# Side-chain swaps in a minibinder against sperm flagellar protein 1-like

The target is sperm flagellar protein 1-like from the obscura group.

Target sequence: MSRLTKLNDMEHLMLNHWLDTHDIKLDHHTRNQFRDALAIARVFEKIHPEVVDLHSYIPRTSVAMMIENWKIFNIRVLTKLNICISQTDMERLAVGAEGAIESLLYDLMVADYSLMMRFDSDKSFNHFDNVD

Starting binder sequence: ELFEAAISLFLSVVEKNKDKFPEALSEEFKEKLKKELKKEYEKGNFEELGKKLGISKSLRELLKAAIEAFKKEEKEEKEKQ

Folding the sequences together gives this model.
């Protein structure tokens, strides 16, 4: 069972570096946009297009419908990254609760680094030409 | 000082996310990391460090990111002086 946890100062430092690397803005305007999971899906699709299918989403304006988009993002994207967020986490994200989006972005950052191991082809899945 | 903070951040991330970074990090490895990073940090040769430690690309990039984040913080504080 996992939940989004508040980042400490060192984790914020590392996250800010990663955001700059990928030209991800986290300001007053983008924070409001990021209440809807589609906005995060668009950002992450640019980094890992193989993980995100934007066709799964309809833009939402109400908190209730934003939570539905977070459920889709949780099932379709986060499960591929071995990330699990709770209903409470999705509610916090949809209302723009303090620290929620930073915690999610940090988990996505960790996933981004972990996927580099796959692209190094040091496991049999990619090593054997994907013949299965 | 600064490299020790970066090592602490790196190790914390790995320990919290063992499902994503399955490499076992023994106490022997942690001591080797501190020793080798101290030497290579002054030289700036992180390619050699990765070879000496025998860690995956994922862990090398994570370690590099932690170090670079702290170097950027140090640079910004000097520019504000």
């Amino acid at each position: 069972m996992s939940r989004l946890t508040k980042l400490n100062d060192m984790e914020h430092l590392m996250l800010n570096h990663w955001l700059d690397t990928h030209d991800i803005k986290l300001d007053h305007h983008t924070r409001n946009q990021f209440r809807d999971a589609l906005a995060i899906a668009r950002v992450f699709e640019k980094i890992h297009p193989e993980v995100v299918d934007l066709h799964s989403y309809i833009p939402r304006t109400s908190v209730a419908m934003m939570i539905e988009n977070w459920k889709i993002f949780n099932i379709r994207v986060l499960t591929k990254l071995n990330i699990c967020i709770s209903q409470t986490d999705m509610e916090r994200l949809a209302v723009g609760a303090e620290g929620a989006i930073e915690s999610l972005l940090y988990d996505l950052m960790v996933a981004d680094y972990s996927l580099m191991m796959r692209f190094d082809s040091d496991k049999s899945f990619n090593h054997f030409d994907n013949v299965d | 000082e600064l490299f020790e903070a970066a090592i602490s951040l790196f190790l914390s991330v790995v320990e919290k996310n063992k499902d994503k970074f399955p490499e076992a990090l023994s106490e022997e490895f942690k001591e080797k990391l501190k020793k080798e990073l101290k030497k290579e940090y002054e030289k700036g040769n992180f390619e050699e460090l990765g070879k000496k430690l025998g860690i995956s690309k994922s862990l090398r990039e994570l370690l590099k990111a932690a170090i670079e984040a702290f170097k950027k913080e140090e640079k910004e504080e000097k520019e504000k002086q």

All structures and effects on binding described here are computed, so they are presumably sensible estimates but are not measurements.

## 1. Ile55Met/Ala69Val

In the starting binder, loop residue Ile55 has no stable target contact, while Ala69 in helix 4 rests against target Leu13 and His17. The predicted effect is positive, and this mutant becomes the reference, the design on which new swaps are made and judged.

Val69 keeps both partners, and Met55 stays off the interface. Binder Lys20 gains contact with target Val110 and binder Pro22 with target Met117, while binder Ala65 and Glu73 loosen their contacts. Valine may fill the hydrophobic site better than alanine, although neither swap is tested alone.

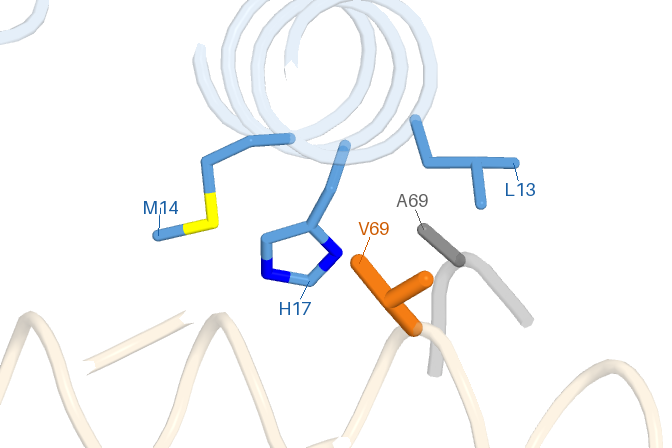
Ala69Val is shown with the old side chain in gray, the new one in orange, and target Leu13, Met14 and His17 in blue. In every panel, a dashed line is a polar contact in that particular model; a bond that most other predictions lack is treated as absent in the text.

## 2. Phe21Tyr/Glu23Thr

Both swaps fall in the loop after binder helix 1, where Phe21 lies against target Val110, Tyr113 and Ser114, and Glu23 grazes target Met117. The predicted effect is strongly negative. No reliable binding arrangement emerges. Burying a tyrosine hydroxyl in a largely nonpolar site could be costly, but Thr23 may also contribute.

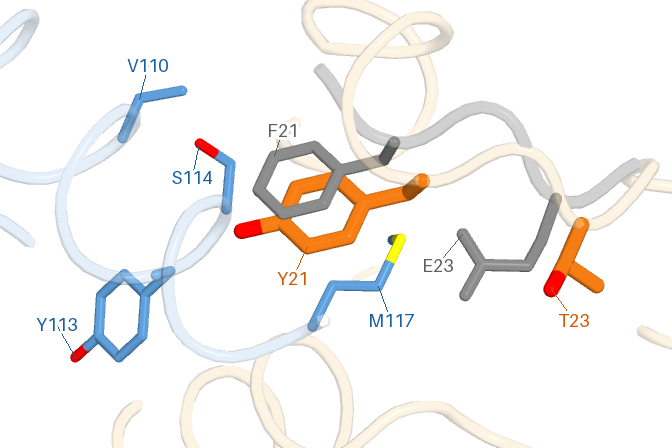
Phe21Tyr/Glu23Thr is overlaid on the reference pose beside target Val110, Tyr113, Ser114 and Met117.

## 3. Lys20Tyr/Leu62Val

Binder loop residue Lys20 hydrogen-bonds to the backbone of target Leu81 and lies along target Val110 and Ser114. Leu62, in binder helix 4, touches target Met14 and Tyr113. Together the swaps have a large negative predicted effect, leaving the binder's placement uncertain. Tyrosine may be unable to reproduce the hydrogen bond, and the shorter valine may leave a gap.

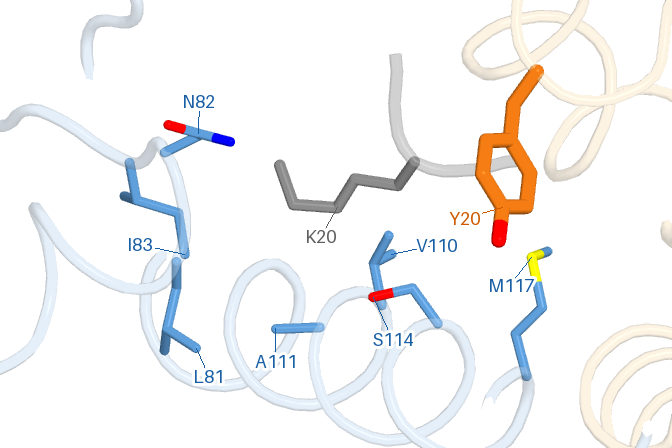
Lys20Tyr is superimposed on the reference pose near target Leu81, Val110 and Ser114.

## 4. Lys20Gln/Ala66Ile

This mutant changes binder Lys20, the partner of the target Leu81 backbone, along with helix 4 residue Ala66, which only brushes target Met14. Its predicted effect is strongly negative, and the modelled complex is unreliable. Glutamine lacks lysine's charge and some of its reach, while isoleucine may crowd a space suited to alanine. Either could be responsible.

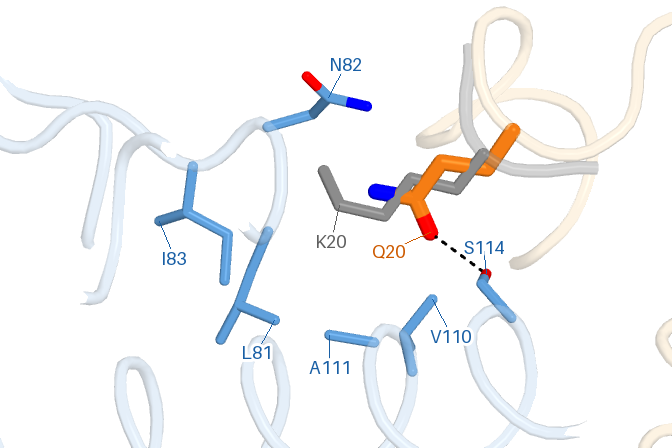
Lys20Gln appears with target residues including Leu81, Val110 and Ser114.

## 5. Glu48Ser/Lys51Ser

Glu48 and Lys51 sit in binder helix 3, and neither makes lasting contact with the target. The predicted effect is negative by a wide margin. The serines also stay off the interface, so contacts do not explain the result. One possibility is a less stable helix, since serine favors helices less than either original residue.

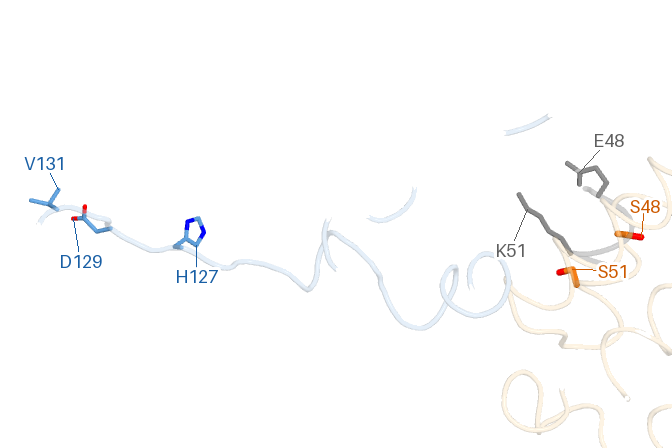
Glu48Ser/Lys51Ser is drawn with target His127, Asp129 and Val131.

## 6. Pro22Ile/Lys57Arg

Binder loop residue Pro22 touches target Met117. Lys57, in binder helix 4, rests against target Asp120 and forms a backbone hydrogen bond with it. The pair has a strongly negative predicted effect, with no dependable pose. Losing proline's rigidity could loosen the loop carrying binder Lys20 and Phe21, though the bulkier arginine cannot be ruled out.

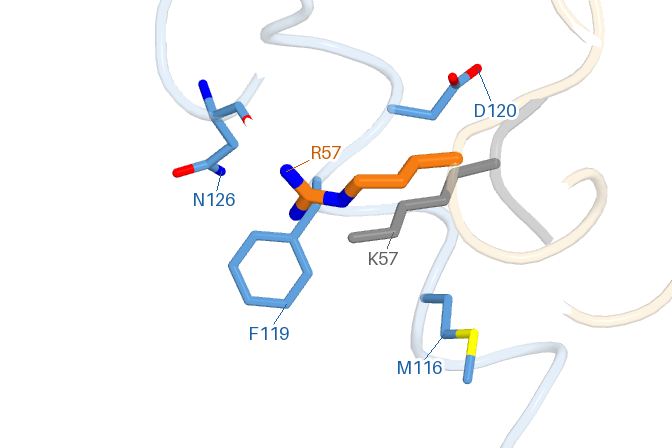
Lys57Arg is laid onto the reference pose near target Met116, Phe119, Asp120 and Asn126.

## 7. Leu62Tyr/Ala65Asn

In binder helix 4, Leu62 meets target Met14 and Tyr113, and Ala65 lightly touches both of these and target His17. A large negative effect is predicted. The binder no longer settles convincingly on the target, perhaps because two larger, more polar side chains fit poorly on this closely packed face.

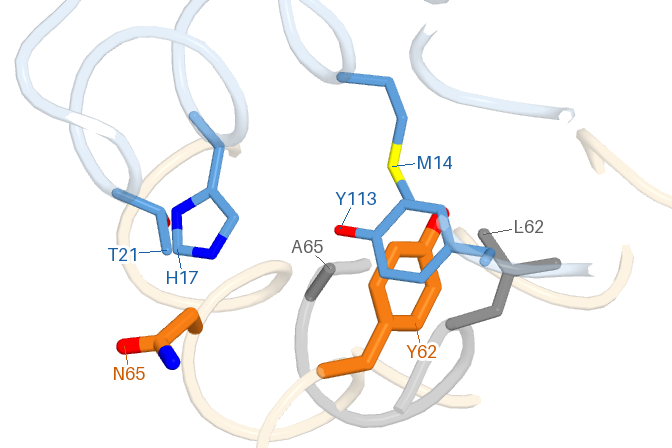
Leu62Tyr/Ala65Asn is overlaid on the reference pose with target Met14, His17, Thr21 and Tyr113.

## 8. Val69Glu

Val69 in binder helix 4 contacts target Leu13 and His17. On its own, this swap has a strongly negative predicted effect, and the binding geometry becomes uncertain. The site accepts both alanine and valine, which suggests that it needs a nonpolar side chain and cannot repay the cost of stripping water from a carboxylate.

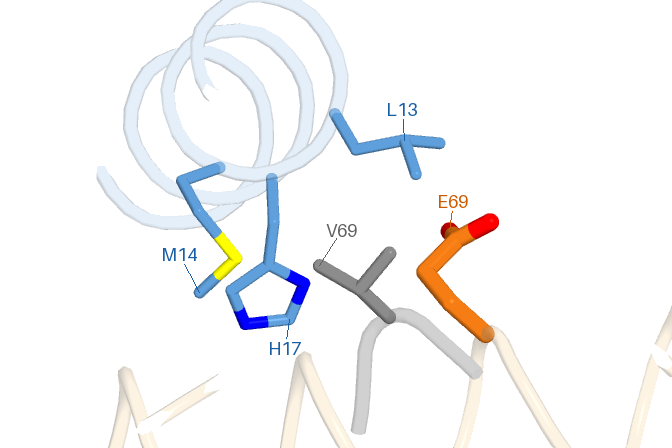
Val69Glu is shown beside target Leu13, Met14 and His17.

## 9. Pro22Val/Ala65Leu

Pro22 in the binder loop lies against target Met117, while Ala65 in helix 4 skims target Met14, His17 and Tyr113. The predicted effect is strongly negative, and no trustworthy interface results. Both replacements of Ala65 so far add bulk, so space may be limited there. Each comes with another swap, however, and losing proline could equally explain this outcome.

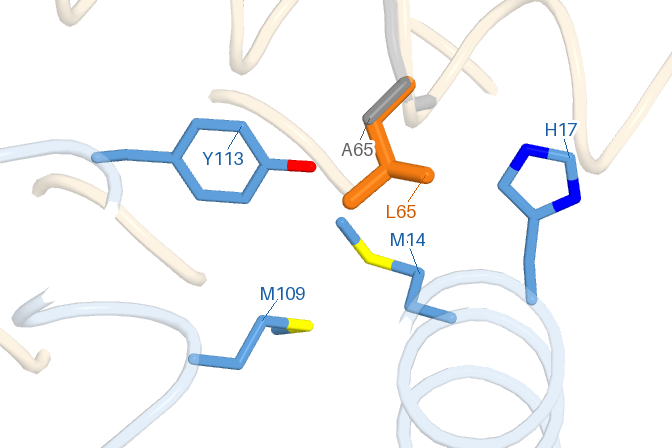
Ala65Leu appears with target Met14, His17, Met109 and Tyr113.

## 10. Pro22Met/Ser58Trp

Binder Pro22 and Ser58 both touch target Met117, and Ser58, early in helix 4, also hydrogen-bonds to the target backbone at Tyr113 and Met117. For this mutant the predicted effect is large and negative, with the pose unresolved. Tryptophan probably cannot fit where serine's small hydroxyl reaches the backbone. Proline is also lost again, so the cause remains ambiguous.

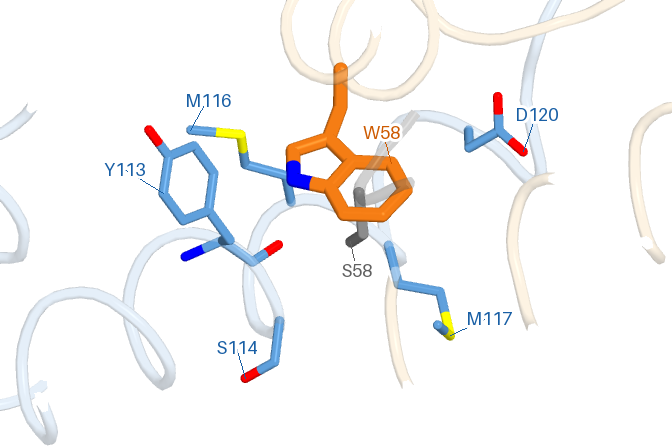
Ser58Trp is superimposed on the reference pose near target Tyr113, Ser114 and Met117.

## 11. Ile7Ala/Leu25Ser

Neither Ile7 in binder helix 1 nor Leu25 in the following loop touches the target consistently. Swapping them has a strongly negative predicted effect, and the binder cannot be placed with confidence. Direct contacts offer no explanation. Removing two large hydrophobic side chains may weaken the binder's own packing.

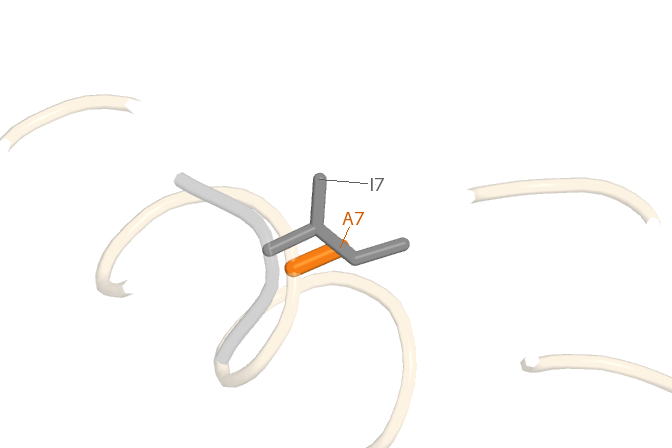
Ile7Ala is laid onto the reference pose, with no target residue near enough to draw.

## 12. Lys20Arg/Glu79Lys

Binder Lys20 hydrogen-bonds to the target Leu81 backbone and touches target Val110 and Ser114, whereas Glu79, late in binder helix 4, has no regular partner. The predicted effect is about neutral, and the reference is retained.

Arg20 hydrogen-bonds to the backbones of target Leu81 and Asn82 and still touches Val110, while binder Lys79 stays free of the target. The added bond may be offset by arginine's closeness to the like charge of target Arg3, and by lost packing against target Ser114 and between binder Pro22 and target Met117.

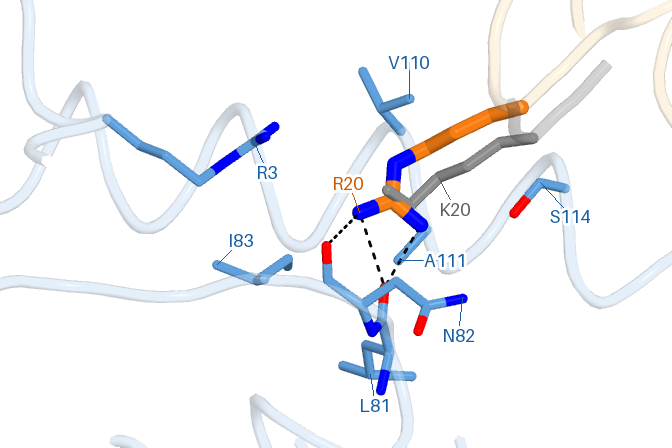
Lys20Arg is drawn with target residues including Arg3, Leu81, Asn82 and Val110.

## 13. Glu48Lys

This swap reverses the charge of Glu48, a binder helix 3 residue without a steady target partner. The predicted effect is negative. Lys48 finds no partner either. Elsewhere, binder Glu68 gains a hydrogen bond to target His17, and binder Pro22 loses contact with target Met117. These shifts do not clearly explain the decline, though both mutants lacking Glu48 fare poorly, hinting at an indirect role for its charge.

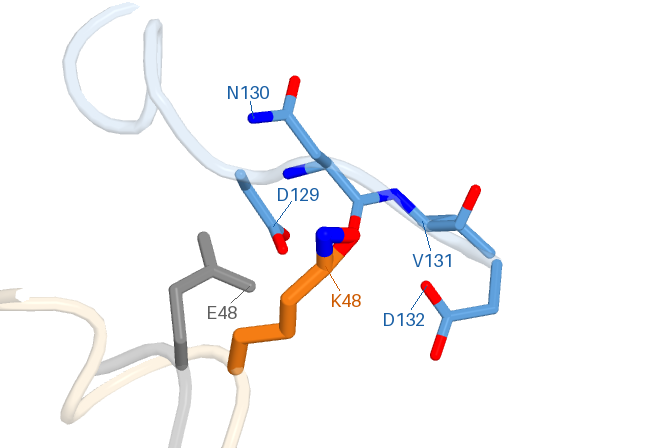
Glu48Lys is shown with target Asp129, Asn130, Val131 and Asp132.

## 14. Glu73Leu

Glu73 in binder helix 4 makes only glancing contact with target Leu13. The swap has a positive predicted effect and joins Ile55Met/Ala69Val in the reference. Leu73 now packs against target Leu13. A nonpolar side chain probably suits that partner better than a carboxylate does, extending the hydrophobic face one helical turn beyond binder Val69.

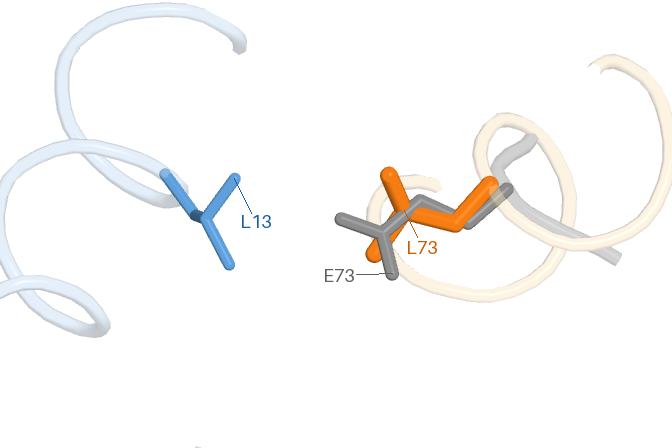
Glu73Leu appears next to target Leu13.

## 15. Phe21Gln

The ring of binder loop residue Phe21 sits against target Val110, Tyr113 and Ser114. The predicted effect of this single swap is strongly negative, and no credible pose remains. Together with the earlier tyrosine mutant, this suggests that the site favors a large hydrophobic side chain without a polar tip.

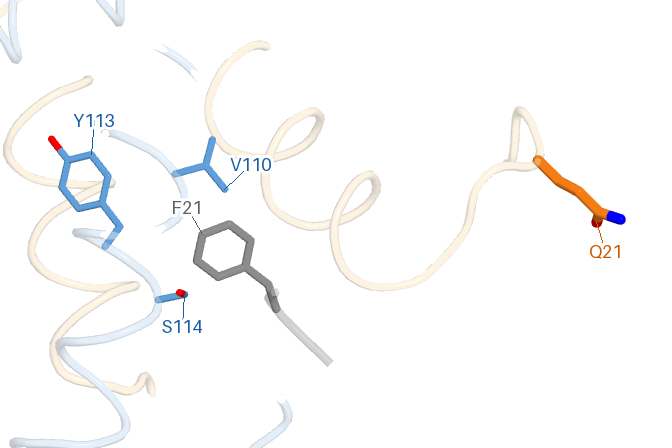
Phe21Gln is overlaid on the reference pose beside target Val110, Tyr113 and Ser114.

## 16. Phe3Tyr/Phe46Ile

Phe3 in binder helix 1 and Phe46 in helix 3 have no persistent contact with the target. A positive effect is predicted, and both swaps are carried into the reference. Neither new residue engages the target, so contacts leave the gain unexplained. One or both may adjust how the binder's helices pack together.

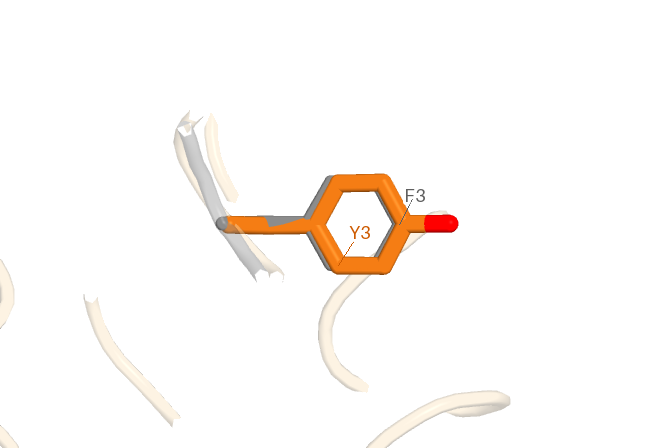
Phe3Tyr is shown with no target residue close enough to include.

## 17. Lys16Ser

Lys16 in binder helix 1 forms a salt bridge with target Glu11. The predicted effect is roughly neutral, so the reference keeps lysine. Ser16 has no stable target contact. Binder Ser12 gains contact with target Met10, while packing is lost between binder Val69 and target Met14 and between binder Leu73 and target Leu13. The salt bridge appears dispensable, perhaps because water competes for both charges.

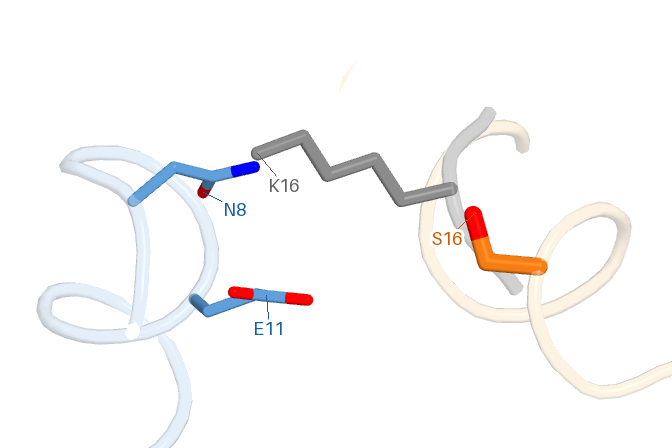
Lys16Ser is drawn with target Asn8 and Glu11.

## 18. Lys16Asn/Asn17Tyr

Binder Lys16 pairs with target Glu11, and the adjacent binder loop residue Asn17 touches target Val110. Here the predicted effect is strongly negative, and the complex is poorly defined. Because serine is tolerated at position 16, crowding by Tyr17 is the likelier cause, although an effect specific to Asn16 remains possible.

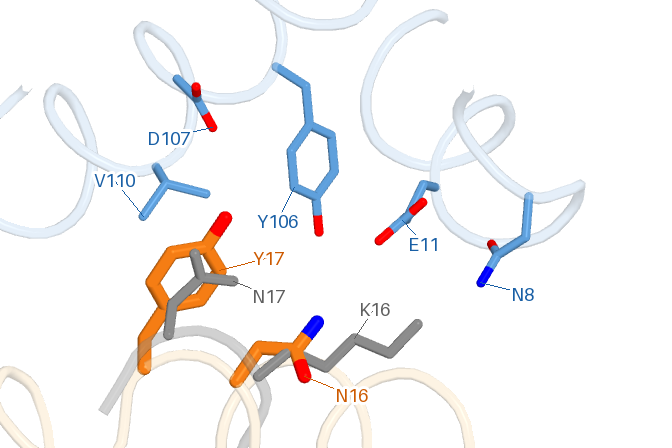
Lys16Asn/Asn17Tyr is superimposed on the reference pose near target Glu11, Tyr106 and Val110.

## The final design and what the target favors

The best design is mutant 16, which carries Phe3Tyr/Phe46Ile/Ile55Met/Ala69Val/Glu73Leu. Relative to the start, the combined predicted effect is strongly positive, and the interface is modelled with confidence.

Final binder sequence: ELYEAAISLFLSVVEKNKDKFPEALSEEFKEKLKKELKKEYEKGNIEELGKKLGMSKSLRELLKAAIEVFKKLEKEEKEKQ

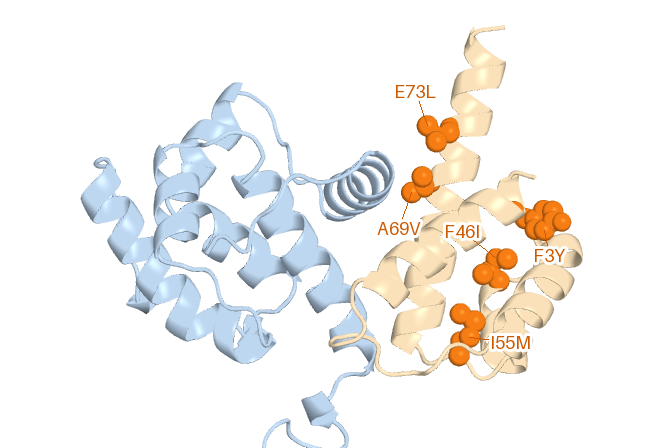
The final complex shows the target in pale blue, the binder in pale orange, and side chains that differ from the start as orange spheres.

The predictions favor a nonpolar binder face against target Met10, Leu13, Met14 and His17, supplied by binder Leu9, Val69 and Leu73. Around target Val110 and Tyr113, they favor binder Phe21 and Leu62. Single swaps give the clearest support for hydrophobic side chains at binder positions 21, 69 and 73.

Polar contacts to the target backbone complete the modelled interface. Binder position 20 appears to suit a long, positively charged donor, either lysine or arginine, and position 58 a small donor such as serine, though both inferences rest on paired swaps. The salt bridge from binder Lys16 seems optional, and the one from binder Lys72 to target Asp20 is untested.

The predictions disfavor a polar side chain at binder position 21 and a negative charge at 69. Less certainly, they disfavor added bulk at 17, 58, 65 and 66, and replacement of Pro22 or Leu62. Away from the interface, they favor keeping binder Glu48 and possibly Ile7, Leu25 and Lys51, so a residue without target contacts is not necessarily free to change.